The target, a LprI family lysozyme inhibitor from Pseudomonas, posed a problem of mixed charge. On its largely helical site, acidic and basic side chains lay side by side near a few aromatic rings, so a binder residue pairing with one charge risked repulsion from the next.

Target sequence: MVDYANESYPAWKKSNEDMDKRYKQLMKEAEQEPKKDSASRLASAKDHWERFRADFCRSVSDTYGGAWSSTHESEYRVKLANQFKNIMDDYGW

Starting antibody Fv: VH: EVQLVESGGGLVKPGGSLKLSCAASGFTSIEYELSWVRQSPEKRLEWVAEVFTSEPYGYYPDTLTGRFTISRDNAKNTLYLEMTSLRSEDTAMYYCASEYLGEEYWGQGTLVTVSA VL: DIVMTQSPSSLAVSVGEKVTMSCRSSQSLNDDEDDPAYLAWFQQKPGQSPKMLIYWASIRYSGVPDRFTGSGSGTDFTLTISSVQAEDLAVYYCKQSLNLPTFGGGTKLEIK

Co-folded model of the target and the binder:
């Protein structure tokens, strides 16, 4: 099982790192906004999104099962991270 | 503030086992990575193991697969590294590290010495 | 595994001098033409844990002074310190994260 997990590591690491770096940039911008709620709302949105991702991706691996369940879970984690990054890239700062 | 504190290092004989701990605090999200990175006496850095907190599986370099197991206790916010079949080349300072919300954090390390 | 090779292994300079050190990878660290290079630089001062200086080959990490500049792409990367300070005494490592992470062997910087 460890060998199969390692196969998904590069894509998972890249997508998650790219997303979190973009989030950090947006958070710096939100902290500079005159409205103090902007940064706290963005942080809350990120936290709720991560809880959504964890539950959804785990449900995928529970559904498919077998030796490749971690790969299926990782594939959805990557897709969701890339989508969130793309949404943040479109943010009108 | 995120803090990482390693413990459990010590002197062991070749073939022995050791379990390292990393006490983590200051994380507010359920999604972050925790990893072990070791530094040899020759100052070489080597990534040893990693887990994402939402995953049940750990990641390891091929040379360490089967000898090292990373695990976590989310209730205690503690990361573990269980090392078995230890060899002299496993002698190193073992650091716990994390990438969290685009920031990088390291502990101070715990020393493992494998010597006859 | 991606092999990371740093040069020189050590050097000694005086305060105020410019320093350049090299990191080469066994394969390109740009996944796609439009992606950044997944190369980071770390500084480790005596008795301390490593600290990130540069990520994505050229982006300064939070709080890193402007005198540190990363450059390069593909397989060839450079860290430059434009005017060395006494506190820059450290070993400098490159790390790739395109695949299972690997580090270079380090470049030790000494201050005369």
């Amino acid at each position: 099982m460890v060998d199969y997990a390692n196969e998904s590591y590069p894509a998972w690491k890249k997508s998650n790192e790219d997303m979190d770096k973009r989030y950090k940039q947006l958070m710096k911008e939100a902290e500079q906004e005159p409205k103090k709620d902007s940064a706290s709302r963005l942080a809350s949105a990120k936290d709720h999104w991560e809880r959504f991702r964890a539950d959804f991706c785990r449900s995928v691996s529970d559904t498919y099962g077998g030796a490749w369940s971690s790969t299926h879970e990782s594939e959805y984690r990557v897709k969701l991270a890339n989508q969130f990054k793309n949404i943040m890239d479109d943010y009108g700062w | 503030e995120v803090q990482l504190v390693e413990s459990g290092g010590g002197l062991v004989k070749p073939g022995g086992s050791l379990k390292l701990s990393c006490a983590a605090s200051g994380f507010t999200s359920i999604e972050y990575e925790l990893s072990w990175v070791r530094q040899s006496p020759e100052k070489r850095l080597e990534w040893v193991a990693e887990v994402f907190t939402s995953e049940p599986y750990g990641y390891y370099p091929d040379t360490l697969t089967g000898r090292f197991t990373i695990s976590r206790d989310n209730a205690k916010n503690t990361l573990y590294l269980e090392m078995t079949s230890l060899r002299s080349e496993d002698t190193a300072m073992y650091y716990c590290a994390s990438e969290y919300l685009g920031e990088e954090y390291w502990g101070q390390g715990t020393l493992v010495t494998v010597s006859a | 595994d991606i092999v990371m090779t740093q040069s020189p292994s050590s050097l000694a300079v005086s305060v105020g001098e410019k320093v350049t050190m090299s990191c080469r990878s066994s394969q390109s660290l740009n996944d796609d033409e439009d992606d950044p290079a997944y190369l980071a630089w770390f500084q480790q001062k005596p008795g301390q844990s490593p600290k990130m200086l540069i990520y994505w080959a050229s982006i300064r990490y939070s709080g890193v002074p402007d005198r540190f500049t990363g450059s390069g792409s593909g397989t060839d990367f450079t860290l430059t310190i434009s005017s060395v300070q006494a506190e820059d005494l450290a070993v400098y490592y490159c790390k790739q994260s395109l695949n299972l992470p690997t580090f270079g062997g380090g470049t030790k910087l000494e201050i005369k």

Nothing was measured experimentally: all structures and effects on binding were computed predictions. H: and L: mark the binder's heavy and light chains, and unprefixed residues belong to the target. Numbering is sequential along each chain.

In the starting model, binder carboxylates paired with K13, K14, K21, K24 and R77, while aromatic and aliphatic side chains gathered around Y9 and W12. Each step made substitutions in the incumbent, the best design so far, and was judged against it.

## Step 1: heavy positions 29 and 57

The H:S29K + H:Y57V variant's predicted hold on the target was neither firmer nor looser, and the incumbent stayed. Lysine turned a marginal contact into salt bridges with D20 and E50 but approached the like-charged K46, while valine gave up tyrosine's packing against S70. Gains and losses may have cancelled.

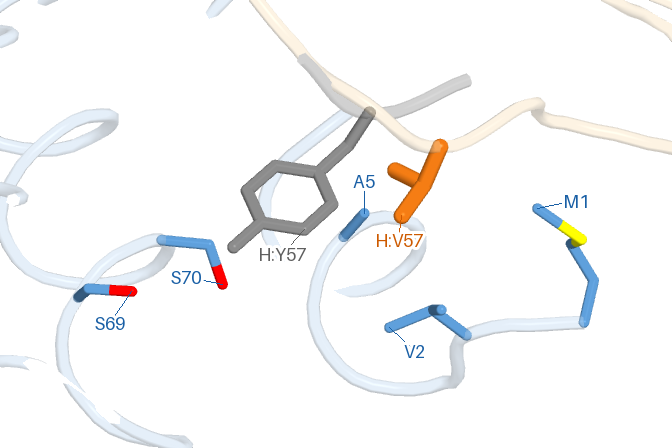
H:Y57V is shown near A5, S69 and S70, with the old side chain gray, the new one orange and target residues blue. Here and below, any dashes link polar atoms that lie close in one sampled model; the text follows the consensus of the predictions, so the two can differ.

## Step 2: two aromatic positions

With H:F52G + L:Y38L in place, predicted binding was weaker. H:F52 had rested against W12, and L:Y38 against K14 and D18, hydrogen-bonding to the latter. The variant could not be placed reliably, so any cost of removing either ring remained an inference.

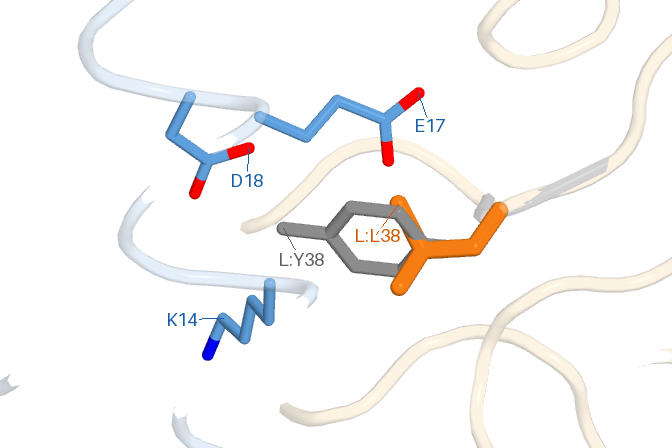
L:Y38L is overlaid on the incumbent's pose beside K14, E17 and D18.

## Step 3: modest changes in both chains

Modelled in complex, H:S54T + H:Y57F + L:A37I + L:S97T seemed a stronger binder and became the incumbent. H:T54 kept the backbone hydrogen bond to R58, adding packing against A54 and a hydrogen bond to R77. H:F57 still met S70, and the light-chain positions made little or no contact. H:T54 was thus a plausible contributor, though it was not tested alone.

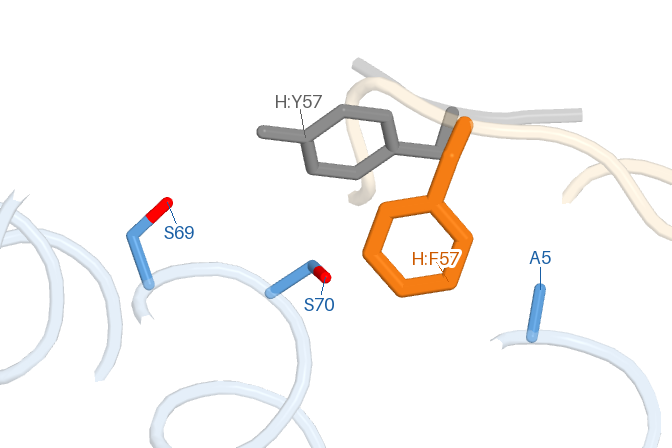
H:Y57F is shown with A5, S69 and S70.

## Step 4: beside the target's rings

With H:F52W + L:P101L, computed binding suffered greatly. Both original residues had lain against Y9, and H:F52 also against W12. Larger side chains may have crowded this patch, but no trustworthy model of the complex emerged to confirm it.

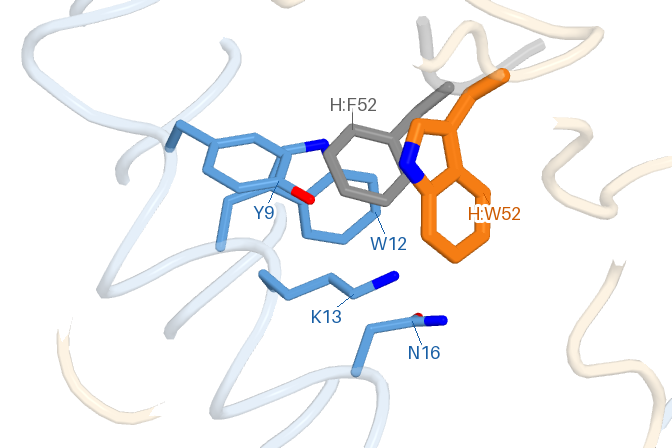
H:F52W appears beside Y9, W12, K13 and N16.

## Step 5: rings for carboxylates

H:E31W + H:E50F + H:G102A + L:W56Y was expected to bind more weakly than the incumbent. The new heavy-chain rings found packing partners, but H:E31's salt bridges to R53 and R77 disappeared, as did H:E50's bonds to K13 and Y9. H:A102 replaced backbone hydrogen bonds to K21 and K24 with packing, while L:Y56 hydrogen-bonded to D18. The new contacts apparently did not repay the lost polar ones.

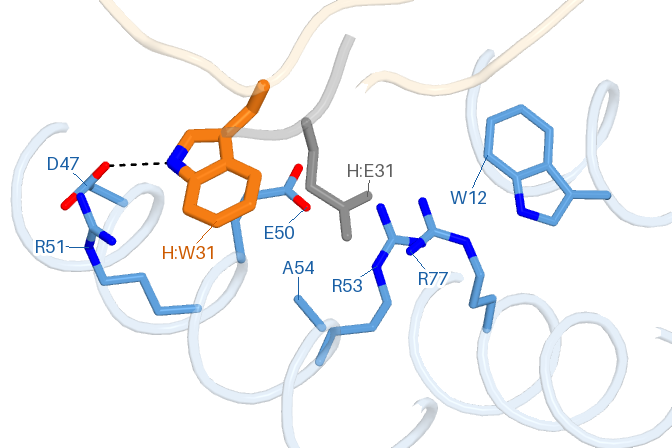
H:E31W is drawn among D47, E50, R51, R53, A54 and R77.

## Step 6: redistributing charge

The predicted consequence of H:E31Y + H:Y59Q + L:D31H + L:P101K for complex formation was a loss. H:Y31 lacked the salt bridges to R53 and R77, and L:H31 the one to K14. H:Q59 kept Y9 but left A5, and L:K101 lost Y9. The binder also sat differently, which obscured individual effects.

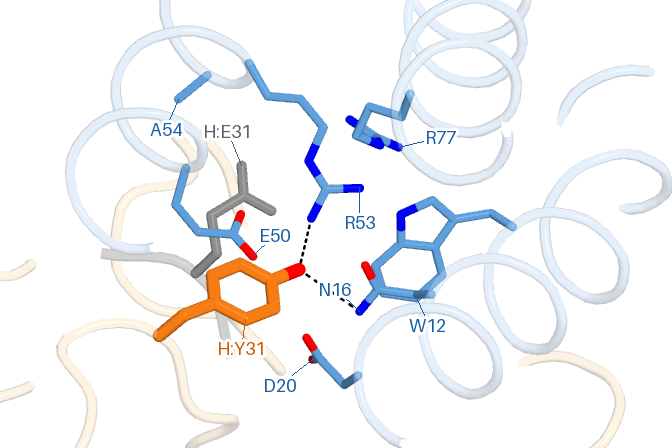
H:E31Y is shown near E50, R53, A54 and R77.

## Step 7: heavy positions 59 and 101

The H:Y59V + H:L101F variant's computed hold was far looser. H:Y59 had covered A5 and Y9, and H:L101 had met Y23. Valine may have been too short or phenylalanine too bulky, but without a reliable pose the contacts could not decide the matter.

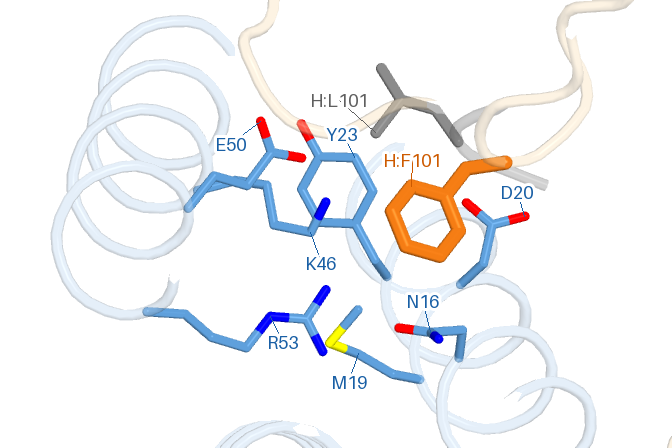
H:L101F appears with D20, Y23, K46 and E50.

## Step 8: across the heavy-chain loops

With H:I30G + H:Y59R + H:L101I + H:G102L in place, predicted binding was about the same, and the incumbent stayed. Arginine preserved packing against A5 and Y9 and hydrogen-bonded to S8 and the A5 backbone. Isoleucine kept Y23 and added D20 and K24. Possibly offsetting this, H:G30 no longer reached R51, H:L102 traded backbone hydrogen bonds for packing, and H:E50 lost its hydrogen bond to Y9.

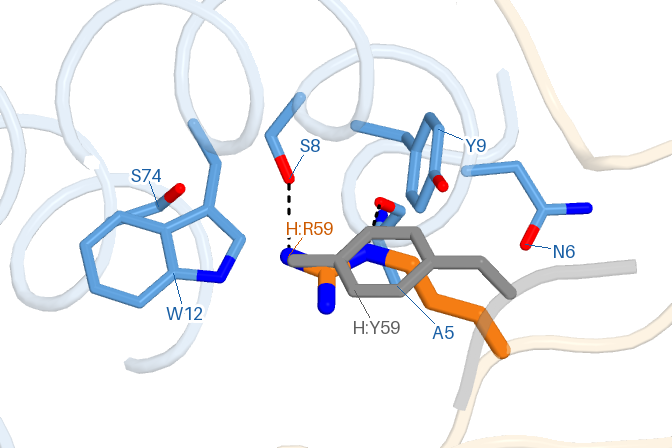
H:Y59R is drawn beside A5, N6, S8 and Y9.

## Step 9: polar replacements

H:I30Q + H:Y59Q + L:Y38N + L:W56H seemed, when modelled, a much weaker binder. The original side chains had packed against R51, A5, Y9, K14, D18 and K21. Removing so much nonpolar surface may have undermined the interface, although the variant's own contacts could not be established.

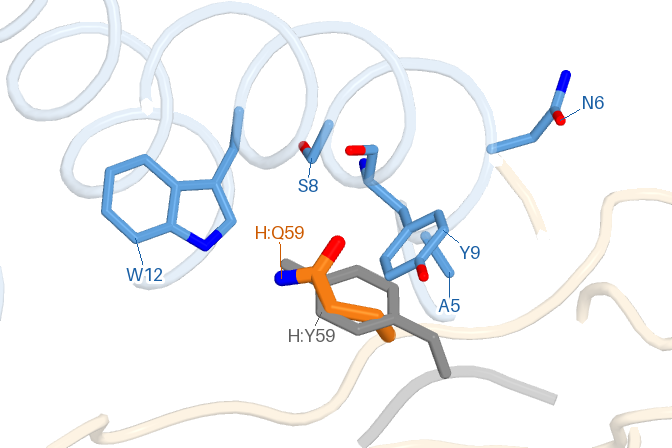
H:Y59Q is shown near A5, N6, Y9 and W12.

## Step 10: proline in CDR-H1

With H:T28P alone, predicted binding improved, and the substitution was carried forward. Threonine had only grazed D47 and R51, and proline made no lasting contact, so the effect was presumably indirect, perhaps through loop shape. Elsewhere H:Y100 gained a hydrogen bond to E50 and H:L101 reached D20, although H:E50 lost its salt bridge to K13.

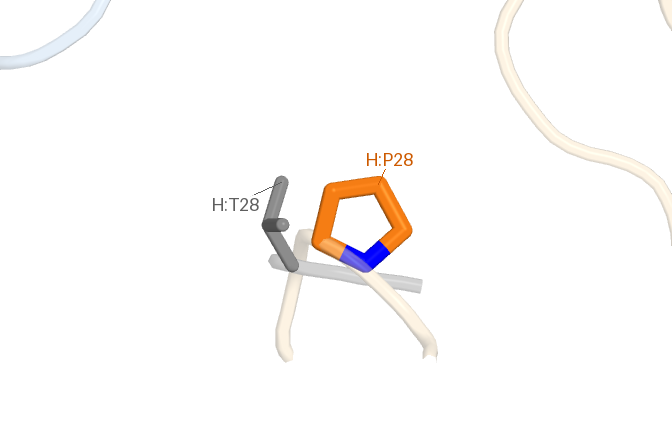
H:T28P is shown with no target residue near enough to draw.

## Step 11: heavy 52 and light 36

H:F52L + L:P36A was expected to bind more weakly. Leucine retained phenylalanine's contacts with W12 and R77, whereas alanine lost proline's packing against E17, D18 and K21. This pointed tentatively to the light-chain substitution.

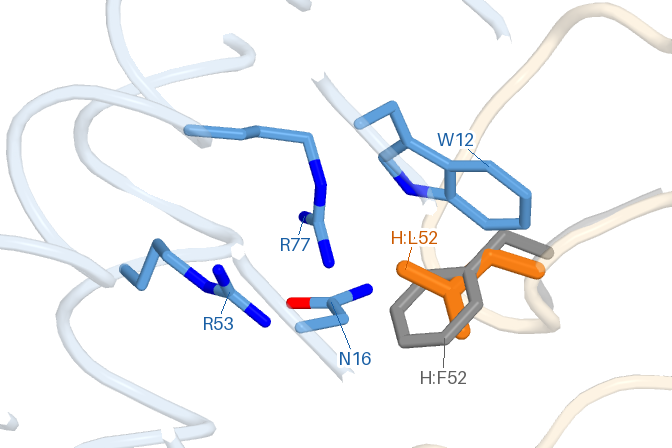
H:F52L appears beside W12, N16, R53 and R77.

## Step 12: heavy 52 alone

H:F52L by itself made no appreciable difference to predicted complex formation, and the incumbent stayed. Leucine remained against R77, though here it lost W12. Its tolerance implicated L:P36A in the preceding loss, perhaps because proline both supplied packing and restrained its loop.

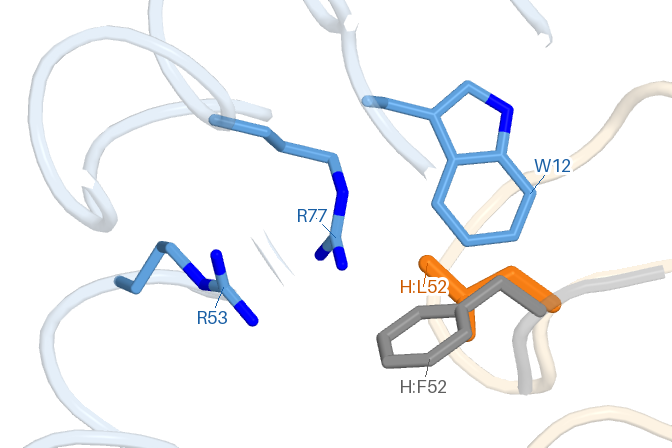
H:F52L is drawn with W12, R53 and R77.

## Step 13: heavy 56 and light 38

The H:P56S + L:Y38L variant's predicted hold was far firmer, making it the incumbent. Where proline had only brushed R58 and E73, serine packed against R58 and hydrogen-bonded to E73 through both backbone and side chain. Unlike proline, serine carries a backbone NH and a hydroxyl, both suited to a carboxylate. L:L38 stayed against E17 but lost K14 and the hydrogen bond to D18. Neither substitution was isolated, but this result cast suspicion on H:F52G in step 2, albeit in a different background.

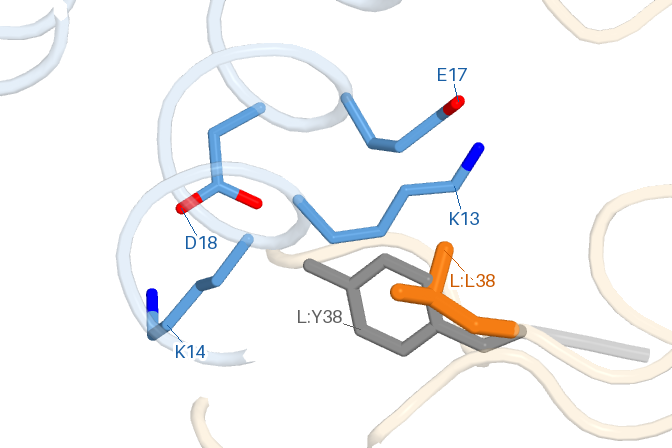
L:Y38L is shown among K13, K14, E17 and D18.

## Step 14: heavy 52 and the periphery

With H:P28T + H:F52L + L:I59D + L:L98Y in place, predicted binding was stronger, and all four were kept. H:L52 retained W12 but not R77. L:Y98, like the leucine before it, only skimmed P10, and the other two positions stayed clear of the target. These contacts did not explain the gain, though new packing elsewhere (H:Y100 with E50, L:D35 with K14, L:L38 with K13) may have contributed.

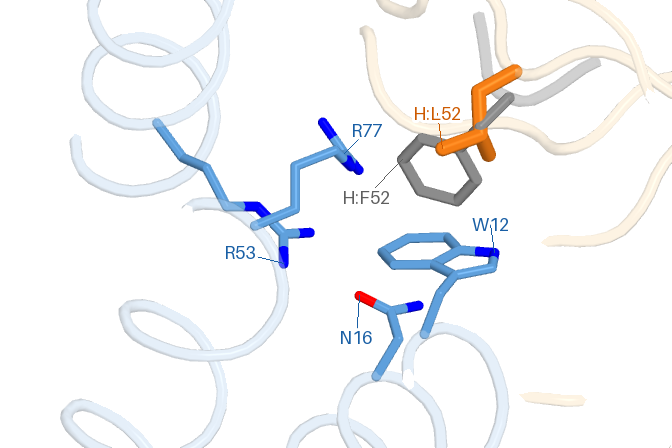
H:F52L is pictured near W12, N16, R53 and R77.

## Step 15: CDR-H3 and two edge positions

Modelled in complex, H:G58T + H:Y100H + H:L101Y + L:D34S seemed a weaker binder. Histidine lost tyrosine's hydrogen bond and packing with E50, and elsewhere H:E31 lost its salt bridge to R53. H:Y101 kept leucine's contacts and added K46, apparently without compensating. The other two positions remained marginal.

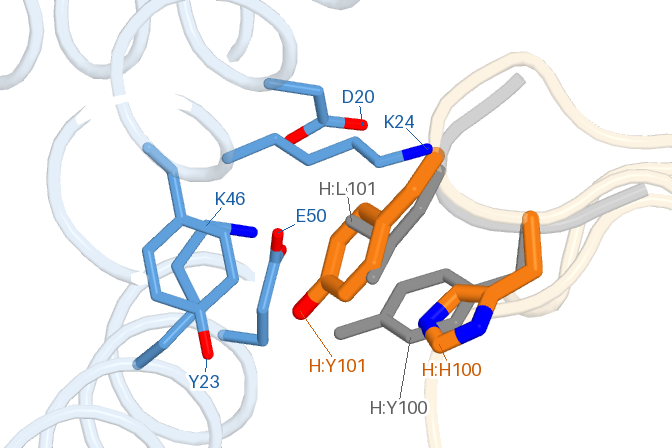
H:L101Y and H:Y100H appear with D20, Y23, K24, K46 and E50.

## What the predictions favored

The best design came from step 14 and was predicted to bind far better than the start. It carried H:F52L + H:S54T + H:P56S + H:Y57F + L:A37I + L:Y38L + L:I59D + L:S97T + L:L98Y, with H:T28 restored.

Final sequence: VH: EVQLVESGGGLVKPGGSLKLSCAASGFTSIEYELSWVRQSPEKRLEWVAEVLTTESFGYYPDTLTGRFTISRDNAKNTLYLEMTSLRSEDTAMYYCASEYLGEEYWGQGTLVTVSA VL: DIVMTQSPSSLAVSVGEKVTMSCRSSQSLNDDEDDPILLAWFQQKPGQSPKMLIYWASDRYSGVPDRFTGSGSGTDFTLTISSVQAEDLAVYYCKQTYNLPTFGGGTKLEIK

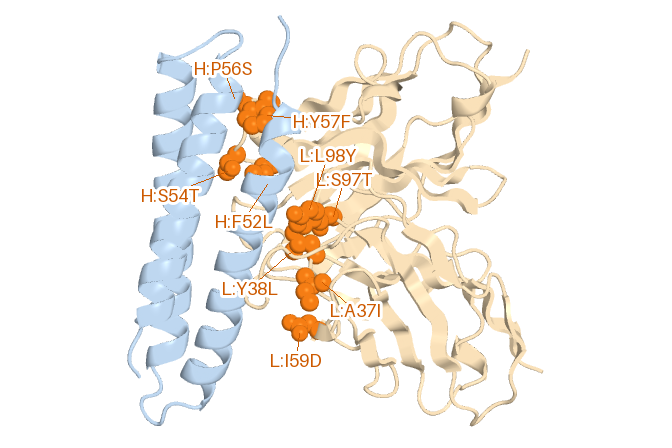
The final complex shows the target in pale blue, the binder in pale orange and side chains differing from the start as orange spheres.

The predictions favored carboxylates facing the target's basic residues: H:E31 at R53 and R77, H:E55 at R77, H:E33 and H:E99 at K13, H:E103 at K24, and L:D31 and L:D35 at K14. They also favored hydroxyl-bearing residues, with H:T54 bonding to R77, H:S56 to E73 and H:Y100 to E50. Nonpolar packing carried much of the rest: H:Y59, L:L100 and L:P101 around Y9, leucine or phenylalanine at H:52 beside W12, H:L101 against Y23, and L:P36, L:L38 and L:W56 along the helix bearing E17.

The substitutions to avoid, mostly inferred from combinations, were those that exchanged paired carboxylates for rings, removed L:P36, L:P101 or H:Y100, or shortened H:Y59. Glycine or tryptophan at H:52 and aromatic rings at H:101 likewise appeared only in variants predicted to bind more weakly.